Biochemist: The target is a DUF7718 domain-containing protein from Streptomycetaceae.

Target sequence: MANNSNKRRSRLVDMGETPPKAVYRPPRVPPAEQWDFDIACSDQDLLRVRLRTYRNKIVDYAVMQMTSDYGTWEEVARIDCCGGTIHRHLFGRSGTVLLDHDLIRDIPERDGAWDVVHDSYEGALNEMQNNWEDNLRRWRCG

Starting minibinder: EKYRYKVEIESINKKTGKPSPIIIDGPYFYYPKDDIEKKVRRFLKLAFGDDFDIIDAEFYLEPIE

In silico complex, binder last:
Amino acid sequence: MANNSNKRRSRLVDMGETPPKAVYRPPRVPPAEQWDFDIACSDQDLLRVRLRTYRNKIVDYAVMQMTSDYGTWEEVARIDCCGGTIHRHLFGRSGTVLLDHDLIRDIPERDGAWDVVHDSYEGALNEMQNNWEDNLRRWRCG
Amino acid sequence: EKYRYKVEIESINKKTGKPSPIIIDGPYFYYPKDDIEKKVRRFLKLAFGDDFDIIDAEFYLEPIE
């Protein structure tokens, strides 16, 4: 009853012809439509969001927490889909990396990848909206 | 025909009850003007769902070509 020999992963055991593991990439031809927007958290704090949509699905996103520090916007935290995973970053002042690629969920290579990305967006946005003050406090102390 | 758009949205975050203004600043679309408004409405539902009460939305569209 094992379907393993019939899955796409069975090609990973073909000697010498497979590339390293493939990572999810959003649609490129035609390219997904890009949407950029800001959501205010305070007078000096915002979430900057980049979305890419394709056929009414969110197929890529980055949710970036930004704070204004002496007239310059600085990145405090980010959740994004780059590199085949949905993951978070936390930063400290001067660009110190406090948390790097903290895994939330793997994105499948092909089947269901769009749905995983699409279904995860609301949770990512909510996490950043709920946690922005804690993220900022860590940014100031790191 | 390409359009540059900006949408300024006054909203209330339903979870917090607080004002949460949203500014969308997009580069352009290759669509008739009517299709741009339809796409923006669909995008708002997709991006914000039911978590925000939209009080007002101002659409600023200018053709690029």
């Amino acid at each position: 009853m094992a379907n393993n020999s019939n899955k796409r992963r069975s090609r990973l055991v073909d000697m010498g012809e497979t590339p390293p593991k493939a990572v999810y990439r959003p649609p490129r031809v035609p390219p997904a439509e890009q949407w950029d927007f800001d959501i205010a958290c305070s007078d000096q704090d915002l979430l900057r969001v980049r979305l890419r949509t394709y056929r009414n699905k969110i197929v890529d996103y980055a949710v970036m927490q930004m704070t204004s520090d002496y007239g310059t916007w600085e990145e405090v935290a980010r959740i994004d889909c780059c590199g085949g995973t949905i993951h978070r970053h936390l930063f400290g002042r001067s660009g110190t990396v406090l948390l790097d690629h903290d895994l939330i969920r793997d994105i499948p290579e092909r089947d269901g990848a769009w749905d995983v990305v699409h279904d995860s967006y609301e949770g990512a946005l909510n996490e950043m909206q709920n946690n922005w003050e804690d993220n900022l406090r860590r940014w100031r102390c790191g | 025909e390409k359009y540059r758009y900006k949408v300024e949205i006054e909203s209330i975050n339903k979870k917090t009850g607080k004002p949460s203004p949203i500014i969308i600043d997009g580069p352009y679309f290759y669509y008739p003007k009517d299709d741009i408004e339809k796409k923006v409405r669909r995008f708002l539902k997709l991006a914000f769902g039911d978590d925000f009460d939209i009080i007002d939305a101002e659409f600023y569209l200018e053709p690029i070509e």

Structural biologist: All structures and outcomes here are computed predictions, and none is confirmed by experiment.

Biochemist: Binder I23 makes a backbone-to-backbone hydrogen bond with target D38. What does I23E do?

Structural biologist: Predicted binding is about the same as for the starting design. E23 keeps the bond, which needs no particular side chain, though binder P21 stops resting against target A40.

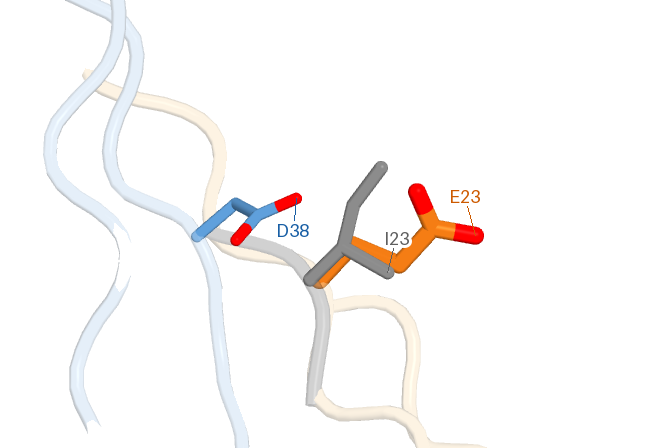
I23E beside target D38, with the old side chain gray, the new one orange and target residues blue. Here and below, any dashes link polar atoms that lie close in one sampled model; the description keeps to bonds found in a majority of the models.

Biochemist: What about I22F/R42W? Binder I22 grazes target F37, D38 and I39, while R42 hydrogen-bonds to target N56.

Structural biologist: By the model, this mutant is about as likely to bind. F22 only brushes target D38, and W42 lies against target T53 and N56. Backbone bonds to target D38 and A40 disappear, perhaps offsetting the new packing.

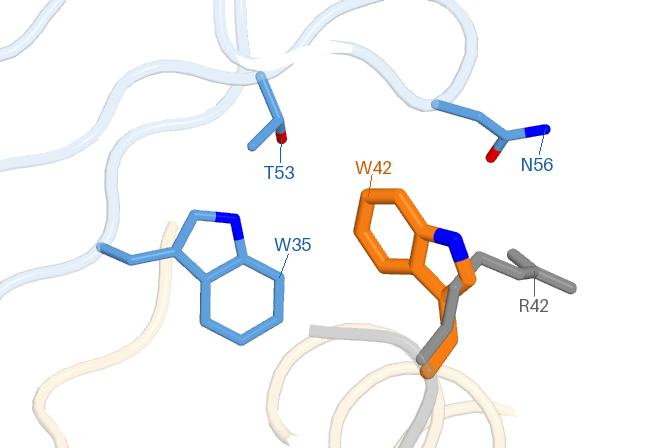
R42W with target W35, T53 and N56.

Biochemist: And P27V, in a binder loop that skims target Q34?

Structural biologist: Predicted binding hardly moves. V27 finds no lasting partner, suggesting a peripheral position.

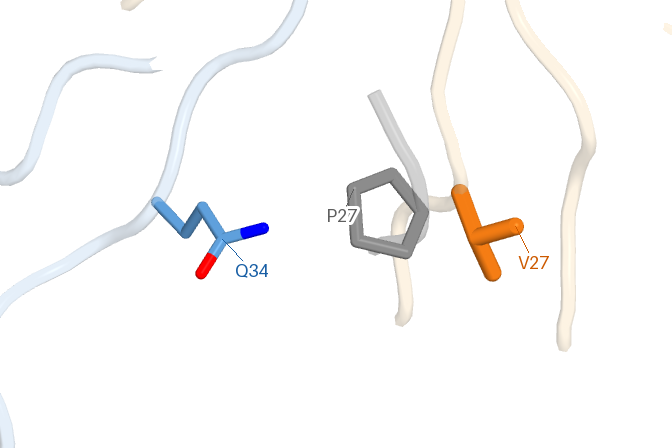
P27V near target Q34.

Biochemist: Y5, on the binder's first strand, leans on target W35. How does Y5F fare?

Structural biologist: It is predicted to bind about equally well. F5 keeps the contact, so the hydroxyl seems dispensable.

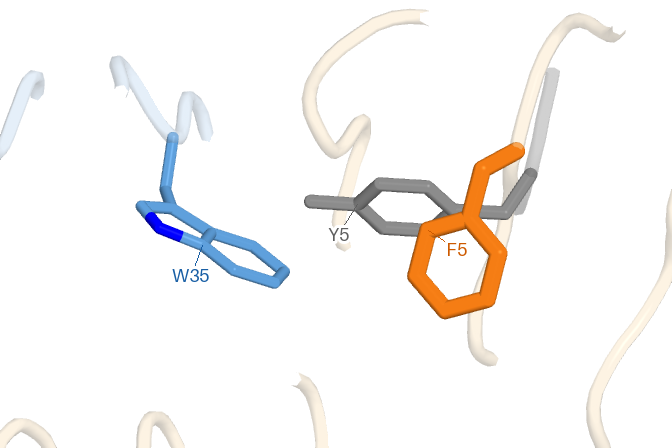
Y5F beside target W35.

Biochemist: And Y5W, putting a larger ring by that same tryptophan?

Structural biologist: Again the prediction is level. W5 has no consistent target contact, so this ring pairing probably contributes little.

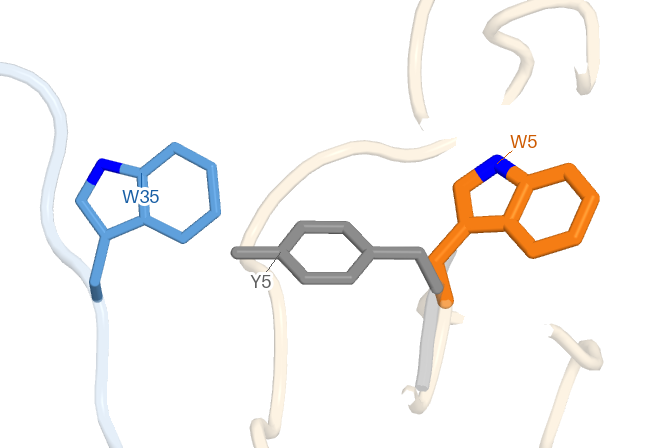
Y5W with target W35.

Biochemist: Binder loop residue K15 hydrogen-bonds to target N126. What happens with K15Q?

Structural biologist: Modelled binding is essentially unchanged. Q15 does not hold on to the target, which suggests the original bond is worth little.

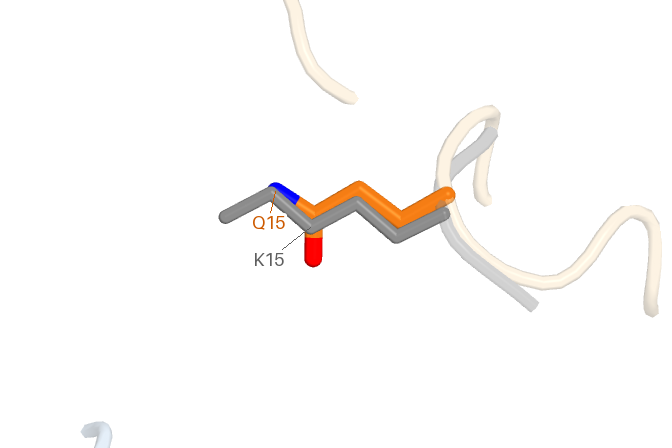
K15Q, with the old binder overlaid on the new pose and no target residue near enough to draw.

Biochemist: F48, on the binder's helix, sits against target F37 and I39. What does F48Y do?

Structural biologist: It is predicted to impair binding, and the model cannot place the binder reliably. A hydroxyl may be costly among these nonpolar side chains, where it would shed water without gaining a hydrogen bond.

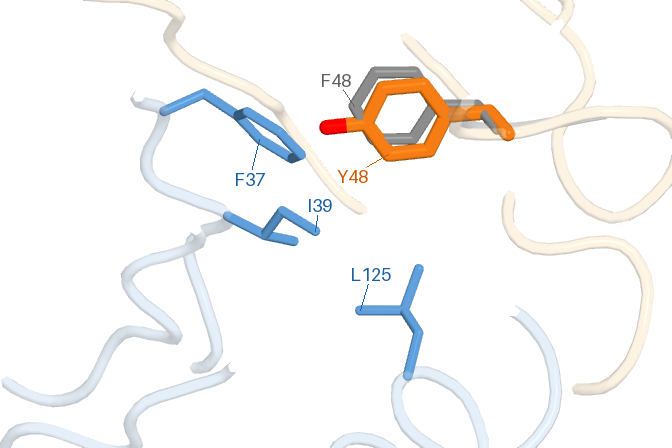
F48Y with target F37, I39 and L125.

Biochemist: How about F29Y/L46E? Binder loop residue F29 has no stable target contact, while L46, on the helix, meets target T53, N56 and I58.

Structural biologist: This mutant is less likely to bind, by the model, and its docking is uncertain. Placing a charge against target I58 is a plausible cause, but the two substitutions are not separated.

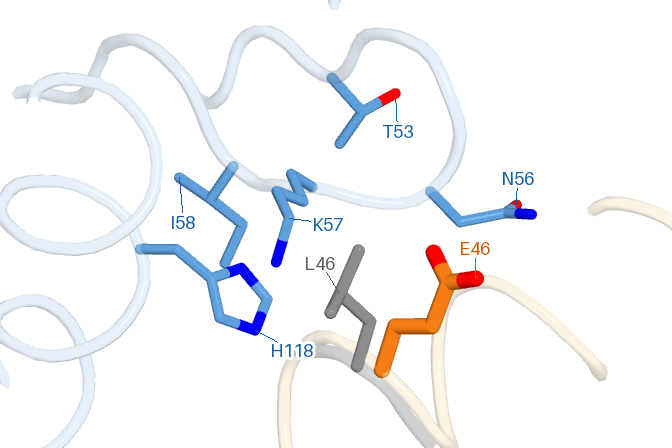
L46E with target T53, N56, K57, I58 and H118.

Biochemist: So the starting design is still the running best. Its loop residue D51 lies near target E122, another negative charge. What of D51W?

Structural biologist: It is predicted to bind much more tightly and becomes the running best. W51 spreads across target helix residues E122, L125 and N126, probably replacing repulsion with broad packing. Binder N13 gains hydrogen bonds to target N126 and Q129, and binder K15 trades target N126 for a salt bridge with E122. Binder F48 loses touch with target I39.

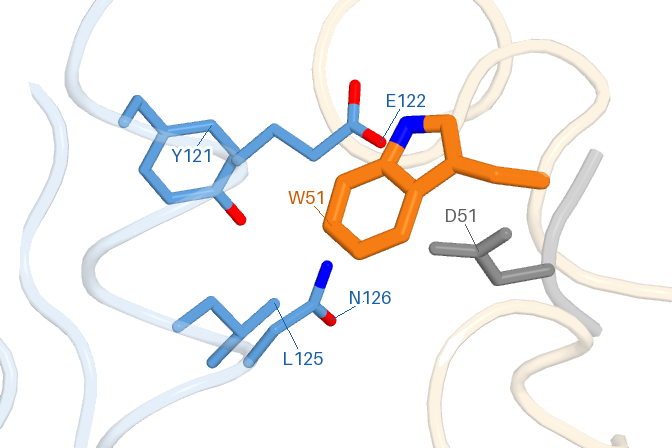
D51W with target Y121, E122, L125 and N126.

Biochemist: With D51W carried forward, what does I23V do at the backbone pairing with target D38?

Structural biologist: It makes no appreciable difference to predicted binding. Valine keeps the bond, as glutamate does, consistent with a main-chain role.

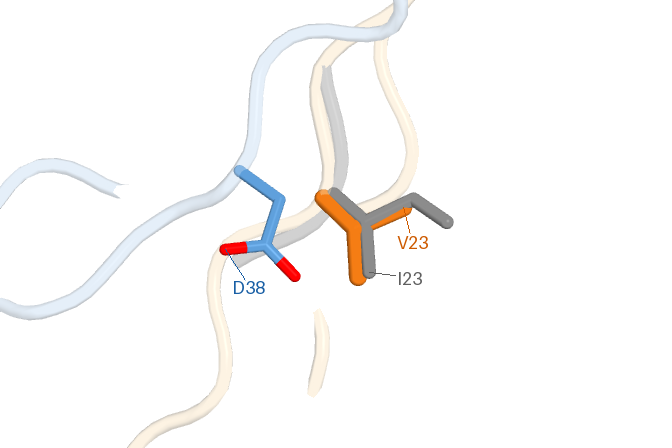
I23V beside target D38.

Biochemist: And I23V/G26Q? Binder I23 has that backbone bond, while G26, on the same strand, has no regular partner.

Structural biologist: The model puts it on a par with the running best. V23 still bonds to target D38, and Q26 reaches target W35, apparently to little effect.

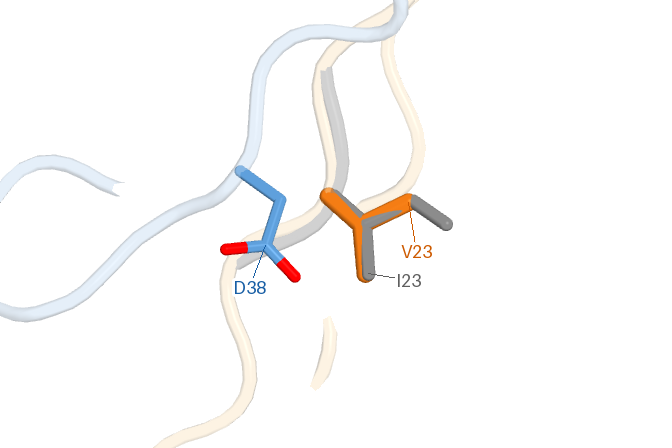
I23V in the double mutant, with target D38.

Biochemist: What if that unengaged glycine changes alone, as G26Q?

Structural biologist: Expected binding stays about the same, so it is not kept. Q26 touches target W35 and hydrogen-bonds to the backbone of target D36. The contacts don't explain the lack of gain.

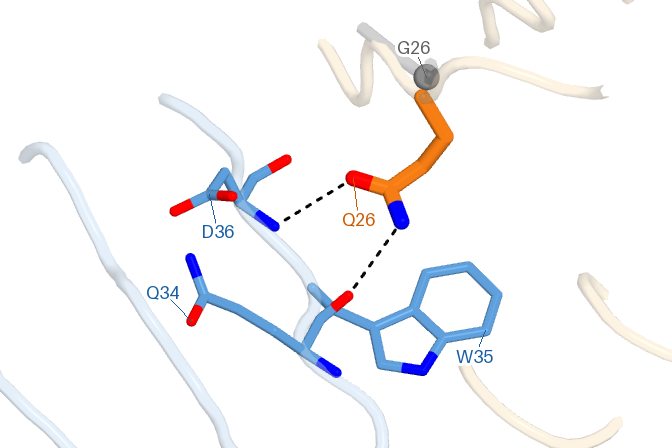
G26Q with target Q34, W35 and D36.

Biochemist: N13, on the binder's first strand, now hydrogen-bonds to target N126 and Q129. How does N13V fare?

Structural biologist: It is predicted to bind far more weakly. V13 disengages, binder K15 loses its salt bridge to target E122, and binder T16 lets go of target N126 and Q129, although binder K39 gains packing against target E33. Valine's side chain cannot hydrogen-bond, and the asparagine amide probably anchors the neighboring loop.

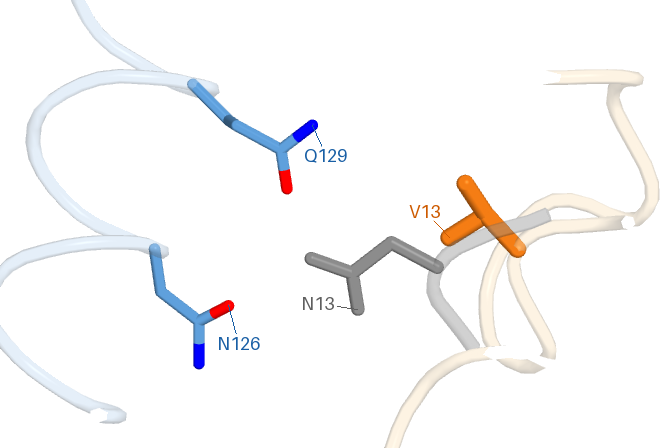
N13V with target N126 and Q129.

Biochemist: Take N13V/F43W, changing that same asparagine along with binder helix residue F43, which nestles among target W35, F37 and L51.

Structural biologist: By the model, it is far less likely to bind, and no dependable arrangement emerges. N13V alone brings a large predicted loss, so this says little about F43W.

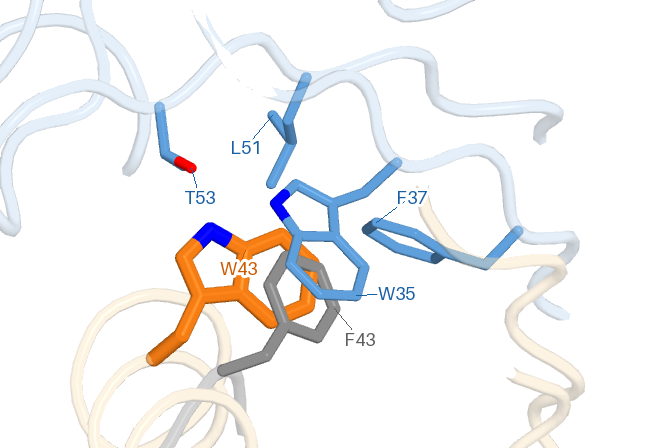
F43W with target W35, F37, L51 and T53.

Biochemist: And K18R/F43W? F43 occupies that same patch, and K18, on the binder's second strand, rests on target Q129.

Structural biologist: The pair is predicted to impair binding severely. W43 keeps the phenylalanine's partners, but R18 leaves the target. Binder N13 loses its bond to target N126, and binder T16 its hold on target N126 and Q129. New packing, of binder Y28 on target Q34 and binder F48 on target I39 and L125, apparently cannot make up for the disrupted polar network. Either substitution could be responsible.

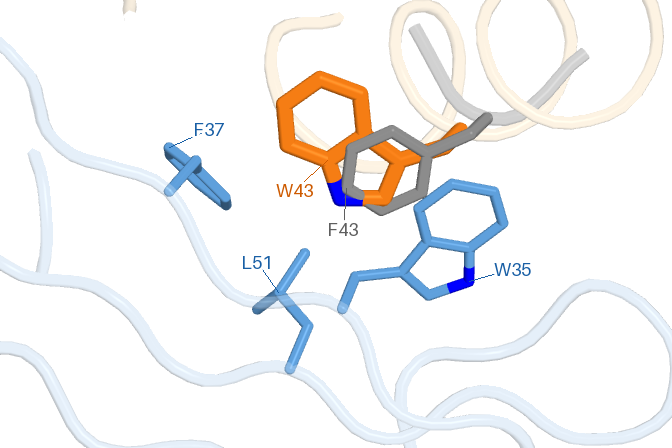
F43W with target W35, F37 and L51.

Biochemist: What about K15S/I24L? Binder K15 forms the salt bridge with target E122, and strand residue I24 contacts target F37.

Structural biologist: This mutant is predicted to improve binding and becomes the running best. S15 hydrogen-bonds to target E122, and L24 stays against target F37. Serine may suit the loop because it has less flexibility to lose, or leucine may fit the ring better, but neither is assessed alone.

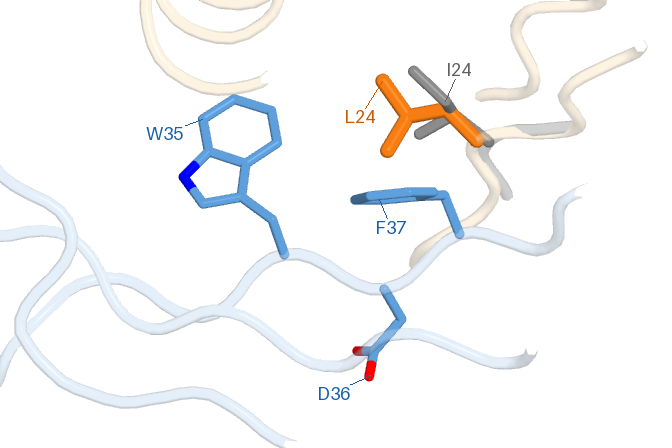
I24L with target W35, D36 and F37.

Biochemist: Which design is best overall?

Structural biologist: The one carrying K15S/I24L/D51W. It is predicted to bind much more tightly than the start, with a confidently modelled interface.

Final sequence: EKYRYKVEIESINKSTGKPSPIILDGPYFYYPKDDIEKKVRRFLKLAFGDWFDIIDAEFYLEPIE

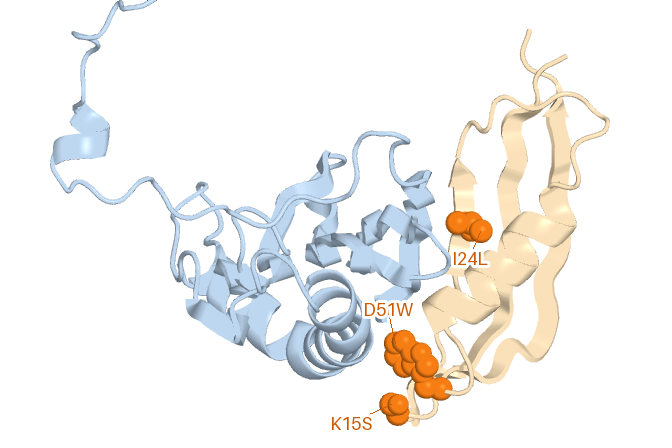
The final complex, with the target pale blue, the binder pale orange and side chains that differ from the start as orange spheres.

Biochemist: What does this target want from a binder?

Structural biologist: The predictions favor a binder whose P21, I23 and D25 pair through their backbones with target A40, D38 and D36. Beside them, nonpolar binder residues I22, L24, F43, L46 and F48 cover the target surface around W35, F37, I39, L51 and I58.

Against the target helix from Y121 to N130, they favor a large aromatic over an acid at binder position 51, and hydrogen-bonding side chains nearby: N13 above all, accompanied by T16 and S15, whose gain is shared with L24.

Binder positions 5, 23, 26 and 27 tolerate the substitutions tried without predicted benefit. The model argues against valine at 13 and tyrosine at 48. Glutamate at 46, tryptophan at 43 and arginine at 18 also warrant caution, though that evidence comes only from double mutants.